Researcher: What surface does this 69-residue minibinder cover on its target, the YvlB N-terminal domain-containing protein from Thermotoga sp.?

The target sequence is MKNEEIMKILKMIEDHKISAQEGMELIDSLEMQKEKKENVKKVLKIMVFDKQKSQRAADITIPFKLATLAFKFIPQDALKEMDKEGMSREDLLEMLKSTEIPDLLKVDTDQYHVEISIERV

The starting binder is SIKMSKKEKRYALAKYVLLKAIASVSEIYEILEEAKGSSEEEIEKVKEAIKILKEVSEAELKKFRKALQ

Computed backbone of the complex, before any changes:
Amino acid sequence: MKNEEIMKILKMIEDHKISAQEGMELIDSLEMQKEKKENVKKVLKIMVFDKQKSQRAADITIPFKLATLAFKFIPQDALKEMDKEGMSREDLLEMLKSTEIPDLLKVDTDQYHVEISIERV
Amino acid sequence: SIKMSKKEKRYALAKYVLLKAIASVSEIYEILEEAKGSSEEEIEKVKEAIKILKEVSEAELKKFRKALQ
């Protein structure tokens, strides 16, 4: 399924032509049907810590099924950087799939600490 | 200028791409949560996370590009 199709579904939700639930069902029917079991059992957790304020700025839990769409929404400029370095979508997907209880990504800047993980519920 | 190892360069690029992709899916999540009637406070937390994800992704890209110099 291409990014254009998902963006069309999101536009329909934004325009109140379909409900959010109906939009999610359309996404499911197009590409994610075989992964429904994973959504019941896994989530993508995003925690953002503000180092300057010493507090959490955000803590988001996203259904894993939706998170797997991330590879369909890679911006073109990021895709170009991947191509230059011989990095494939499969390489990124294997990073996500290979972790059983994942603490996949920790990123630090001067202002923020970000942790992204896949957790079972 | 200090050059990173090949592995470190590849890791920085992977972090950049993954953060960009996760920011994109978080934008979808924001729209779905707003349509479901989530509170303004909950939506604002998602918006802030998206902003920060994009900011840290650019920091990782800068690390990667600096290592190429």
């Amino acid at each position: 399924m291409k990014n254009e199709e998902i963006m069309k579904i999101l536009k329909m939700i934004e325009d109140h032509k379909i409900s959010a639930q109906e939009g999610m069902e359309l996404i499911d029917s197009l590409e994610m049907q075989k992964e429904k079991k994973e959504n019941v059992k896994k989530v993508l957790k995003i925690m953002v810590f503000d180092k300057q304020k010493s507090q959490r700025a955000a803590d988001i839990t996203i259904p894993f099924k939706l998170a797997t769409l991330a590879f369909k929404f890679i911006p073109q400029d990021a895709l170009k950087e991947m191509d230059k370095e011989g990095m494939s979508r499969e390489d990124l997907l294997e990073m996500l799939k290979s972790t059983e209880i994942p603490d996949l990504l920790k990123v630090d800047t001067d202002q923020y600490h970000v942790e992204i993980s896949i957790e079972r519920v | 200028s200090i050059k990173m190892s090949k592995k470190e360069k590849r890791y920085a690029l992977a972090k950049y791409v993954l953060l960009k992709a996760i920011a994109s899916v978080s934008e979808i999540y924001e729209i779905l949560e707003e349509a479901k009637g989530s509170s303004e406070e909950e939506i604002e937390k998602v918006k802030e996370a998206i902003k920060i994800l994009k900011e840290v992704s650019e920091a990782e890209l800068k690390k990667f590009r600096k290592a190429l110099q």

Modeller: A broad, largely hydrophobic one, made of helices and strands. The binder's first helix runs from acidic target residues such as Glu81 and Asp91, past Leu105 and Ala70, to Leu66. Its second helix lies along the strands carrying Ile46, Ile60 and Val107. Every structure and binding outcome here is computed, not measured. Each step is compared with the best design so far, and its substitutions are kept only if the prediction improves.

Researcher: I'd welcome your opinion on whether I28A+A35D+A49E pushes the binder's affinity up or down.

Modeller: Far down, by prediction. Binder positions 28 and 35 lose their faint contacts. In the second helix, Glu49 keeps alanine's contact with target Ile60, adds Ala58 and hydrogen-bonds to the Asp59 backbone, but binder Leu32 leaves target Leu66. A carboxylate beside hydrophobic Ile60 may be costly, though no substitution can be blamed individually.

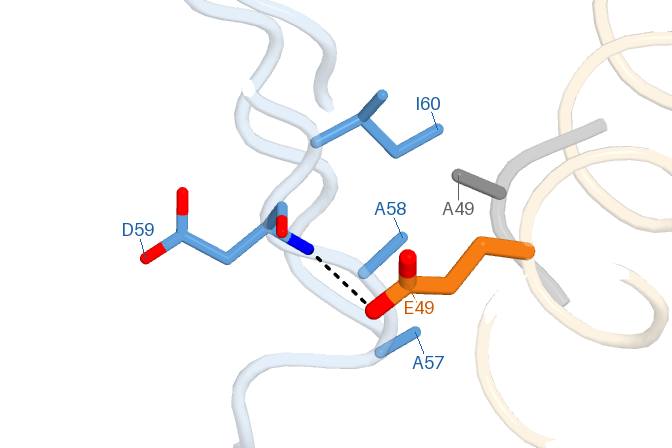
A49E beside target Ala58, Asp59 and Ile60, with the old side chain gray, the new one orange and target residues blue. These views use one predicted model apiece and draw its polar contacts as dashes; some don't hold up in repeat predictions, and the text doesn't count them.

Researcher: Which direction does binding move with Y11R+F64M+R65V?

Modeller: Nowhere; the prediction stays flat. Arg11, in the first helix, rests on target Leu104, which tyrosine only grazed. In the second, Met64 gives up phenylalanine's contact with target Glu85, and Val65 loses the salt bridge to Glu81. Either those contacts matter little or the changes offset each other.

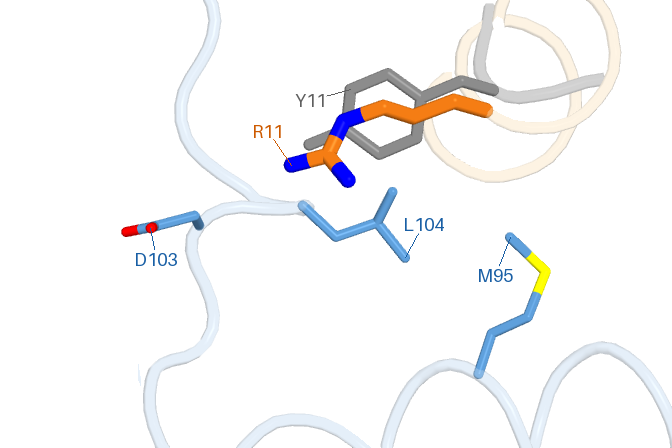
Y11R near target Met95, Asp103 and Leu104.

Researcher: Is the Y11I variant a weaker or stronger partner for the target?

Modeller: Apparently neither, in the model. Binder position 11 trades a glancing contact with target Leu104 for one with Met95, while binder Leu18 picks up target Leu92. Position 11 seems peripheral enough to accept quite different side chains.

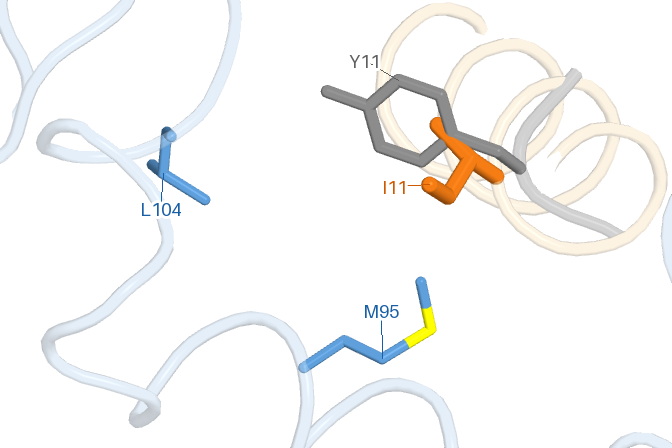
Y11I with target Met95 and Leu104.

Researcher: Does K15F push affinity up or down?

Modeller: Sharply down, the prediction says. Lys15, in the binder's first helix, lies on target Leu105 and hydrogen-bonds to the Lys106 backbone. Phenylalanine keeps Leu105 and reaches Leu96, but cannot make that bond. Binder Leu19 also leaves target Val107, and binder Tyr29 leaves Pro63, suggesting that the rigid ring disturbs how the whole helix sits.

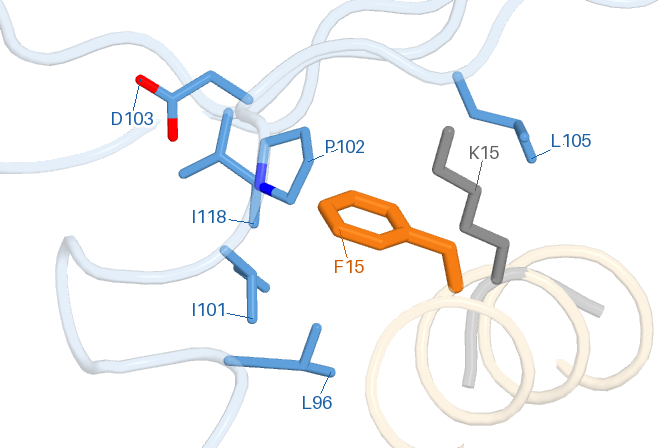
K15F near target Leu96, Ile101 and Leu105, with the old binder laid onto the new pose.

Researcher: Which way does binding move with K20R?

Modeller: Predicted binding stays level. Arginine does what lysine does at this first-helix position, lying against target Pro75 and forming a salt bridge with Asp77. Both offer a long stem with a positive tip, which is presumably what counts.

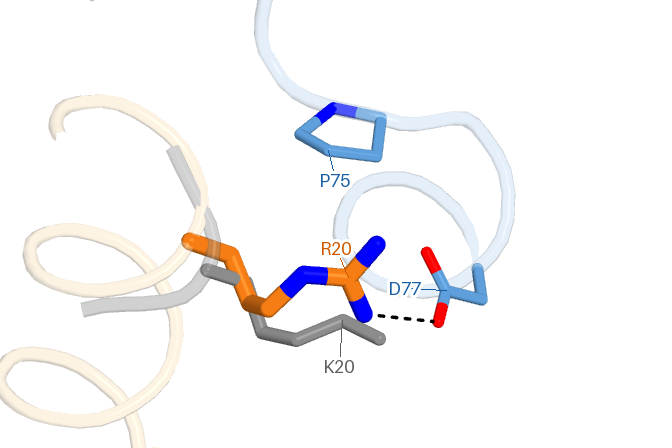
K20R beside target Pro75 and Asp77.

Researcher: Is S26P+K45R+I52L a weaker or stronger partner?

Modeller: Much weaker, it appears from the model. Pro26 loses serine's light contacts with target Ile46 and Ile62, and Arg45, like lysine, only skims the target's strand. Leu52 keeps target Tyr112 but loses Val48. The first helix also rearranges, with Ile22 leaving target Ile116 and Val25 exchanging Leu66 for Phe73. Proline in mid-helix is a plausible cause because it interrupts backbone hydrogen bonding, but it is not tested alone.

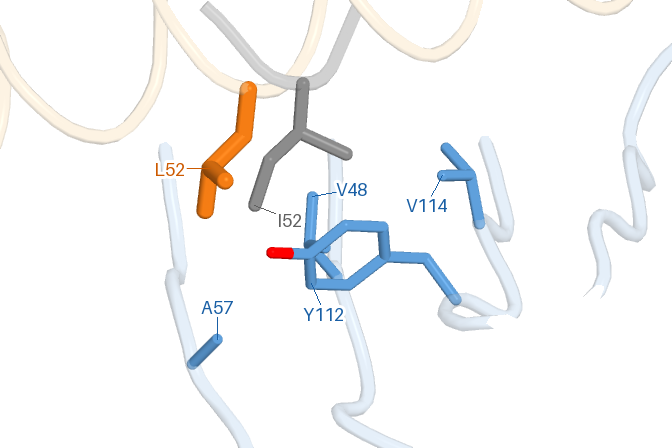
I52L among target Val48, Ala57, Tyr112 and Val114.

Researcher: What is your opinion of A21D: affinity up or down?

Modeller: Neither direction, by prediction. In the first helix, Asp21 keeps alanine's contact with target Ala70 and adds Ile74, which binder Val17 lets go. One might expect a charge to cost something among these hydrophobic neighbours, and the contacts don't explain why it is tolerated.

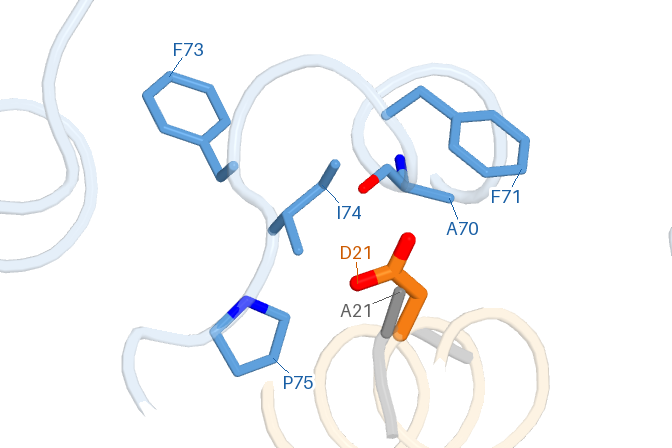
A21D near target Ala70, Phe73 and Ile74.

Researcher: Which direction does binding take with I22F+E30Y+I31E?

Modeller: Upward in the prediction, so this becomes the best design so far. All three lie in the first helix. Phe22 retains target Leu44 and Ile116 and swaps Ile46 for Ala70, its ring plausibly filling that hydrophobic space well. Tyr30, like the glutamate before it, makes no lasting contact. Glu31 forms a salt bridge with target Lys8, where isoleucine only brushed Leu10.

Binder Leu32 moves from target Leu66 to Ile9, and binder Ala35 and Lys36 also meet the target's N-terminal helix. The credit cannot be divided among the substitutions. Binder Lys15 loses its hydrogen bond here too, so that loss alone probably doesn't explain K15F.

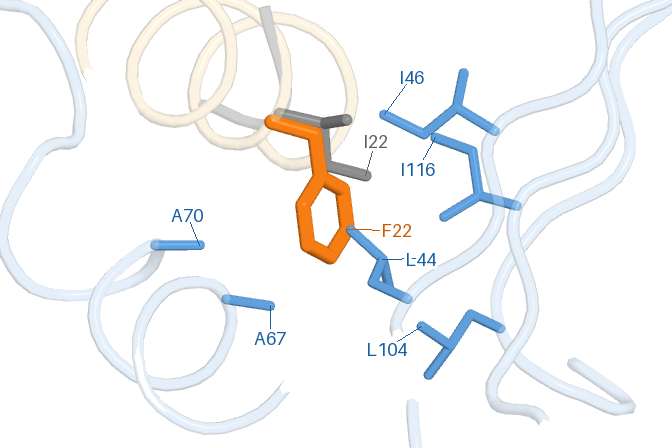
I22F among target Leu44, Ile46, Ala70 and Ile116.

Researcher: On that new background, is K45N a weaker or stronger partner?

Modeller: Stronger, it appears from the prediction, and it is carried forward as the best design so far. Lys45, in the second helix, only grazes target Ala58 and Ile60, whereas asparagine hydrogen-bonds to the Asp59 backbone. A short amide seems well matched to an exposed strand backbone. Elsewhere, binder Glu48 settles on target Ala58, Leu18 reaches target Leu92, and Lys63 bonds to the target's Asp108 backbone.

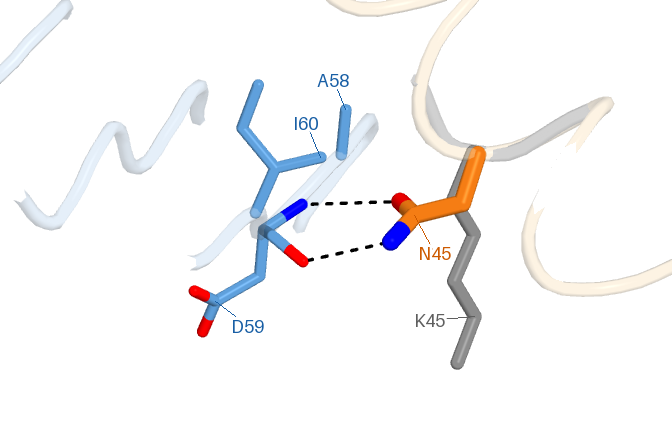
K45N beside target Ala58, Asp59 and Ile60.

Researcher: Would you say E27R pushes affinity up or down?

Modeller: Down, as modelled. Glu27, in the first helix, has no stable contact, and arginine merely brushes target Met12, Lys17 and Ile18. Binder Leu18 also loses target Leu92. Bringing a positive charge near Lys17 may be unfavorable, though such light contacts are thin evidence.

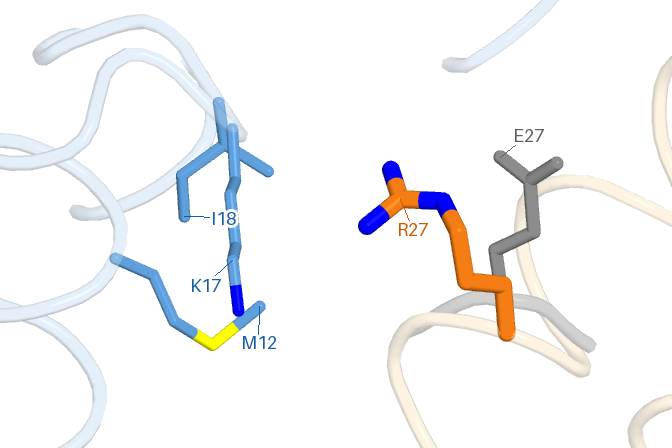
E27R near target Met12, Lys17 and Ile18.

Researcher: Where does binding go with V25I+Y29R+K63I?

Modeller: Downward, by prediction. Ile25 keeps target Leu66 and Ala70 and gains Leu69 and Phe73, but loses Ile62. Arg29 preserves the hydrogen bond to the target's Thr61 backbone, yet gives up tyrosine's packing against Ile62, Pro63 and Leu66. Ile63 cannot bond to target Asp108. Losing the ring's hydrophobic cover is a reasonable suspect, though the three changes are not separated.

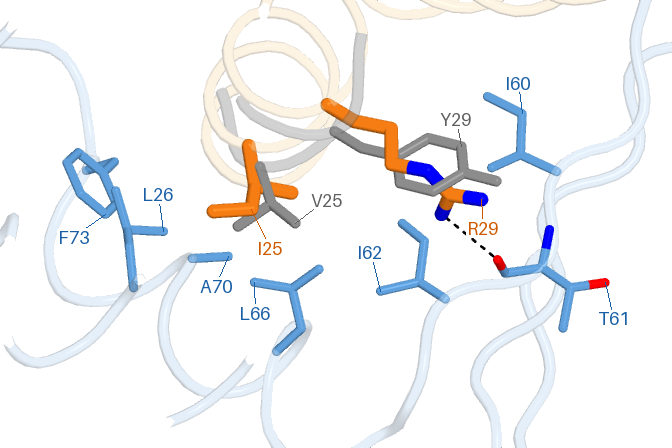
V25I+Y29R with target Thr61, Ile62, Leu66, Ala70 and Phe73.

Researcher: Does F22L+A49R+F64Y make a weaker or stronger partner?

Modeller: A far weaker one, in the model. Leu22 holds only target Ala70, abandoning Leu44 and Ile116, while binder Lys15 and Leu19 both leave target Leu105. Arg49 keeps target Ile60 and adds Ala57, and Tyr64 gains a hydrogen bond to Glu85. My inference is that these additions cannot make up for a loosened hydrophobic centre, though a bulky charge at 49 could itself contribute.

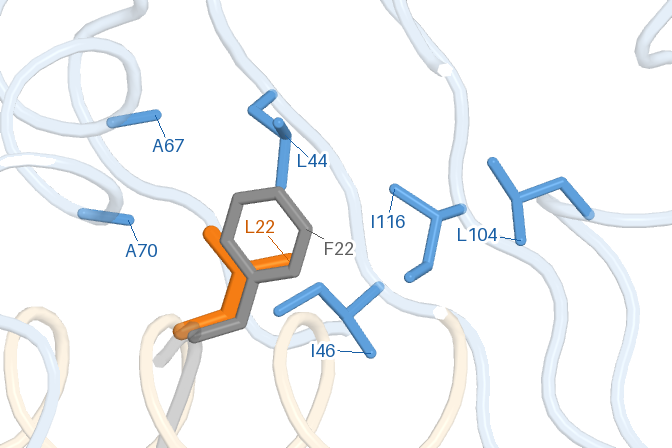
F22L among target Leu44, Ala70 and Ile116.

Researcher: I'd welcome your view on V25Y+I28L+E55Y. Up or down?

Modeller: Down by a wide margin, as predicted binding goes. Tyr25 keeps target Ile62 but exchanges Leu66 and Ala70 for Leu69. Leu28 keeps target Phe73 and trades Leu26 for Met12. In the second helix, Tyr55 lies against target Gln111 and Tyr112 and hydrogen-bonds to Gln111, where glutamate hardly engaged. Binder Tyr29, however, loses its bond to target Thr61. A large ring at 25 may crowd the site, although the combination leaves that open.

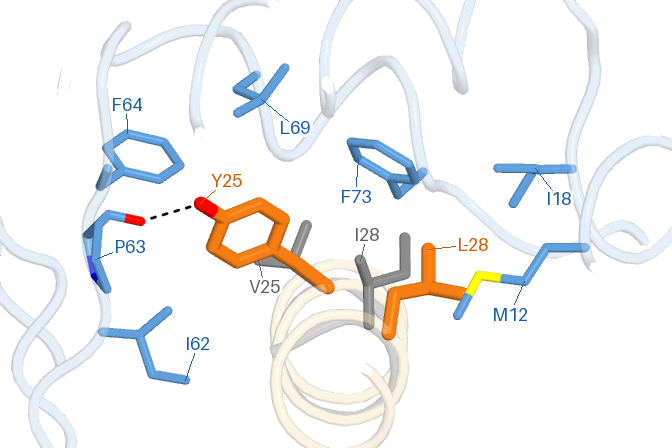
V25Y+I28L near target Met12, Ile62, Leu69 and Phe73.

Researcher: Which direction does binding move with K63R?

Modeller: Nowhere, in the prediction. Lys63, late in the second helix, hydrogen-bonds to the target's Asp108 backbone, while arginine finds no lasting partner. That bond therefore looks dispensable, and an unlikely explanation for the drop with V25I+Y29R+K63I.

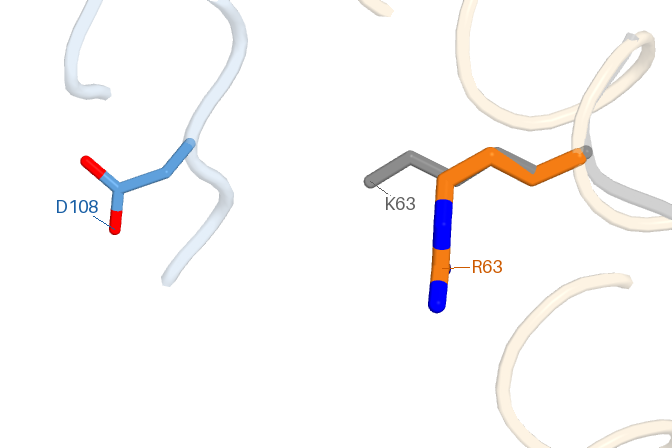
K63R near target Asp108.

Researcher: Is the E48A variant weaker or stronger?

Modeller: Apparently neither, as modelled. Glu48, in the second helix, rests on target Ala58, whereas alanine only skims Ala57 and Ala58. The glutamate has no salt bridge to the target to lose, and its packing seems to add little.

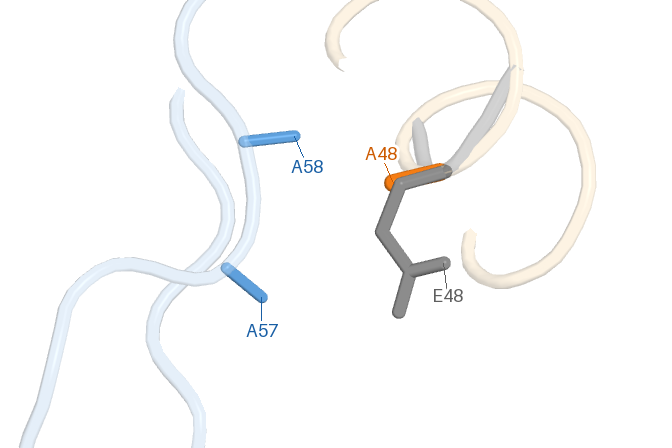
E48A beside target Ala57 and Ala58.

Researcher: Does K20Y send affinity up or down?

Modeller: Steeply down, by prediction. Tyrosine keeps target Pro75 but loses Ala78 and the salt bridge to Asp77. Other contacts shift too: binder Tyr16 leaves target Glu81, while binder Lys9 finds a salt bridge with Glu85. Since arginine is tolerated here on the earlier background, a flexible, positive side chain is probably what this position needs.

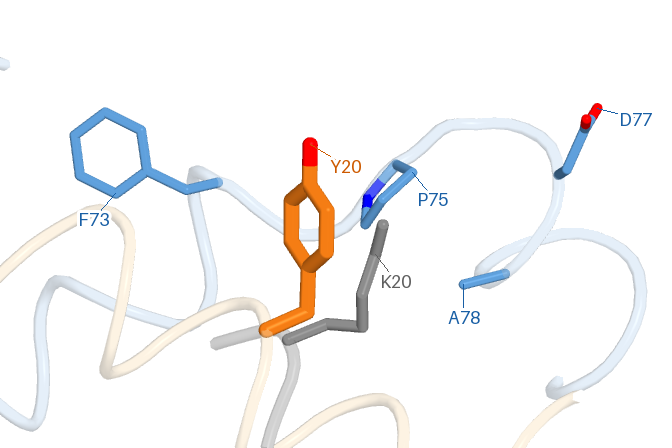
K20Y with target Pro75, Asp77 and Ala78.

Researcher: Which way does binding go with N45R?

Modeller: Downward, in the model. Arginine loses the hydrogen bond to the target's Asp59 backbone and only grazes Ala58, Asp59 and Ile60. Both lysine and arginine now fall short of asparagine at binder position 45, suggesting that a well-placed short amide is worth more than a positive charge near that aspartate.

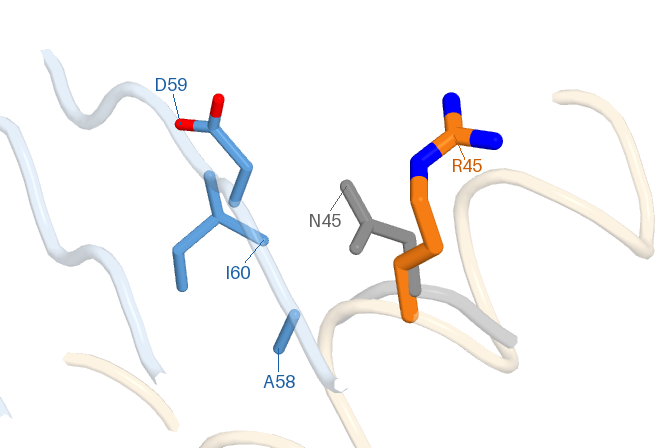
N45R beside target Ala58, Asp59 and Ile60.

Researcher: Is F64M on its own a weaker or stronger partner?

Modeller: Neither, the prediction suggests. Near the end of the second helix, methionine gives up the ring's contact with target Glu85 and just brushes Glu81. Binder Ser24 and Lys63 also lose their hydrogen bonds to the backbones of target Phe73 and Asp108. None of these contacts appears essential.

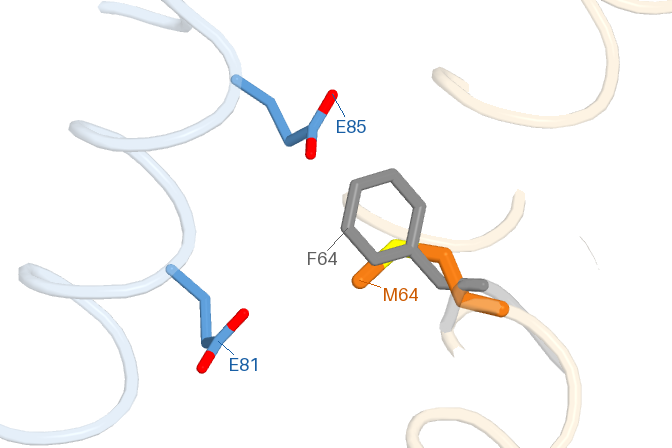
F64M near target Glu81 and Glu85.

Researcher: And in your opinion, does L13Y push affinity up or down?

Modeller: Down a long way, by prediction. Leu13, in the first helix, fits against target Glu81, Glu85 and Met87. Tyrosine keeps Glu81 but trades the other two for Met82. Binder Tyr16 comes off target Ala78 and Glu81, and binder Leu18 off Leu96. The larger ring probably displaces its neighbours, and a new salt bridge from binder Lys36 to target Glu5 does not compensate.

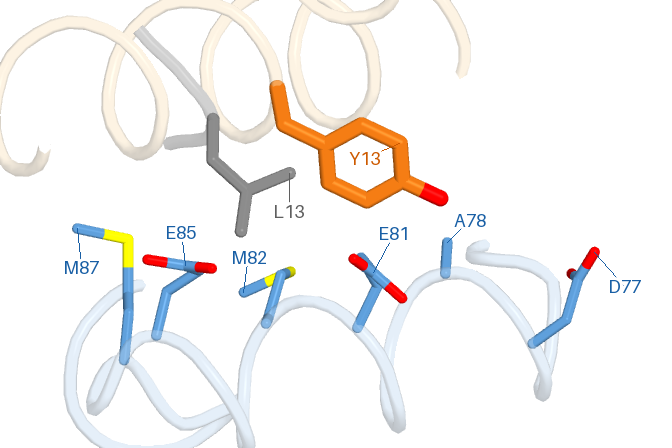
L13Y among target Glu81, Met82, Glu85 and Met87.

Researcher: Which design comes out best overall?

Modeller: The one carrying I22F+E30Y+I31E+K45N. It is predicted to bind better than the start, and its modelled interface is confident.

Its sequence is SIKMSKKEKRYALAKYVLLKAFASVSEIYYELEEAKGSSEEEIENVKEAIKILKEVSEAELKKFRKALQ

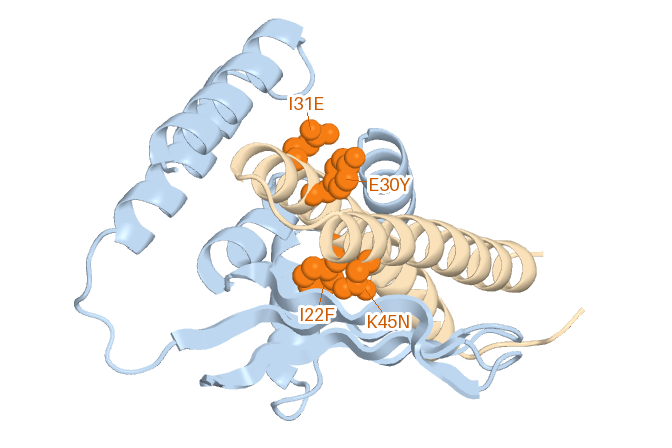
The whole final complex, with the target pale blue, the binder pale orange and side chains that differ from the start as orange spheres.

Researcher: So what does this target want from a binder?

Modeller: The predictions favor a closely fitted hydrophobic face. On the binder's first helix, that means leucine at 13, Val17, Leu18 and Leu19 along the centre, phenylalanine at 22 against target Leu44 and Ile116, a compact valine at 25, and tyrosine at 29 over target Ile62 and Leu66. On the second, Val46, Ala49, Ile52, Leu53 and Val56 cover the target's strands. Of these, only position 13 is tested alone; the rest lean on combined substitutions or on contacts.

Around that face they favor specific polar partners: lysine or arginine at 20 for target Asp77, asparagine at 45 for the Asp59 backbone and, less certainly, glutamate at 31 for Lys8. Binder positions 11, 21, 48, 63 and 64 each tolerate a change without a predicted gain.

They disfavor the aromatic rings tried at 13, 15 and 20, and arginine at 27 or 45. On weaker evidence, they also argue against proline at 26, leucine at 22, tyrosine at 25 and large charged side chains at 49.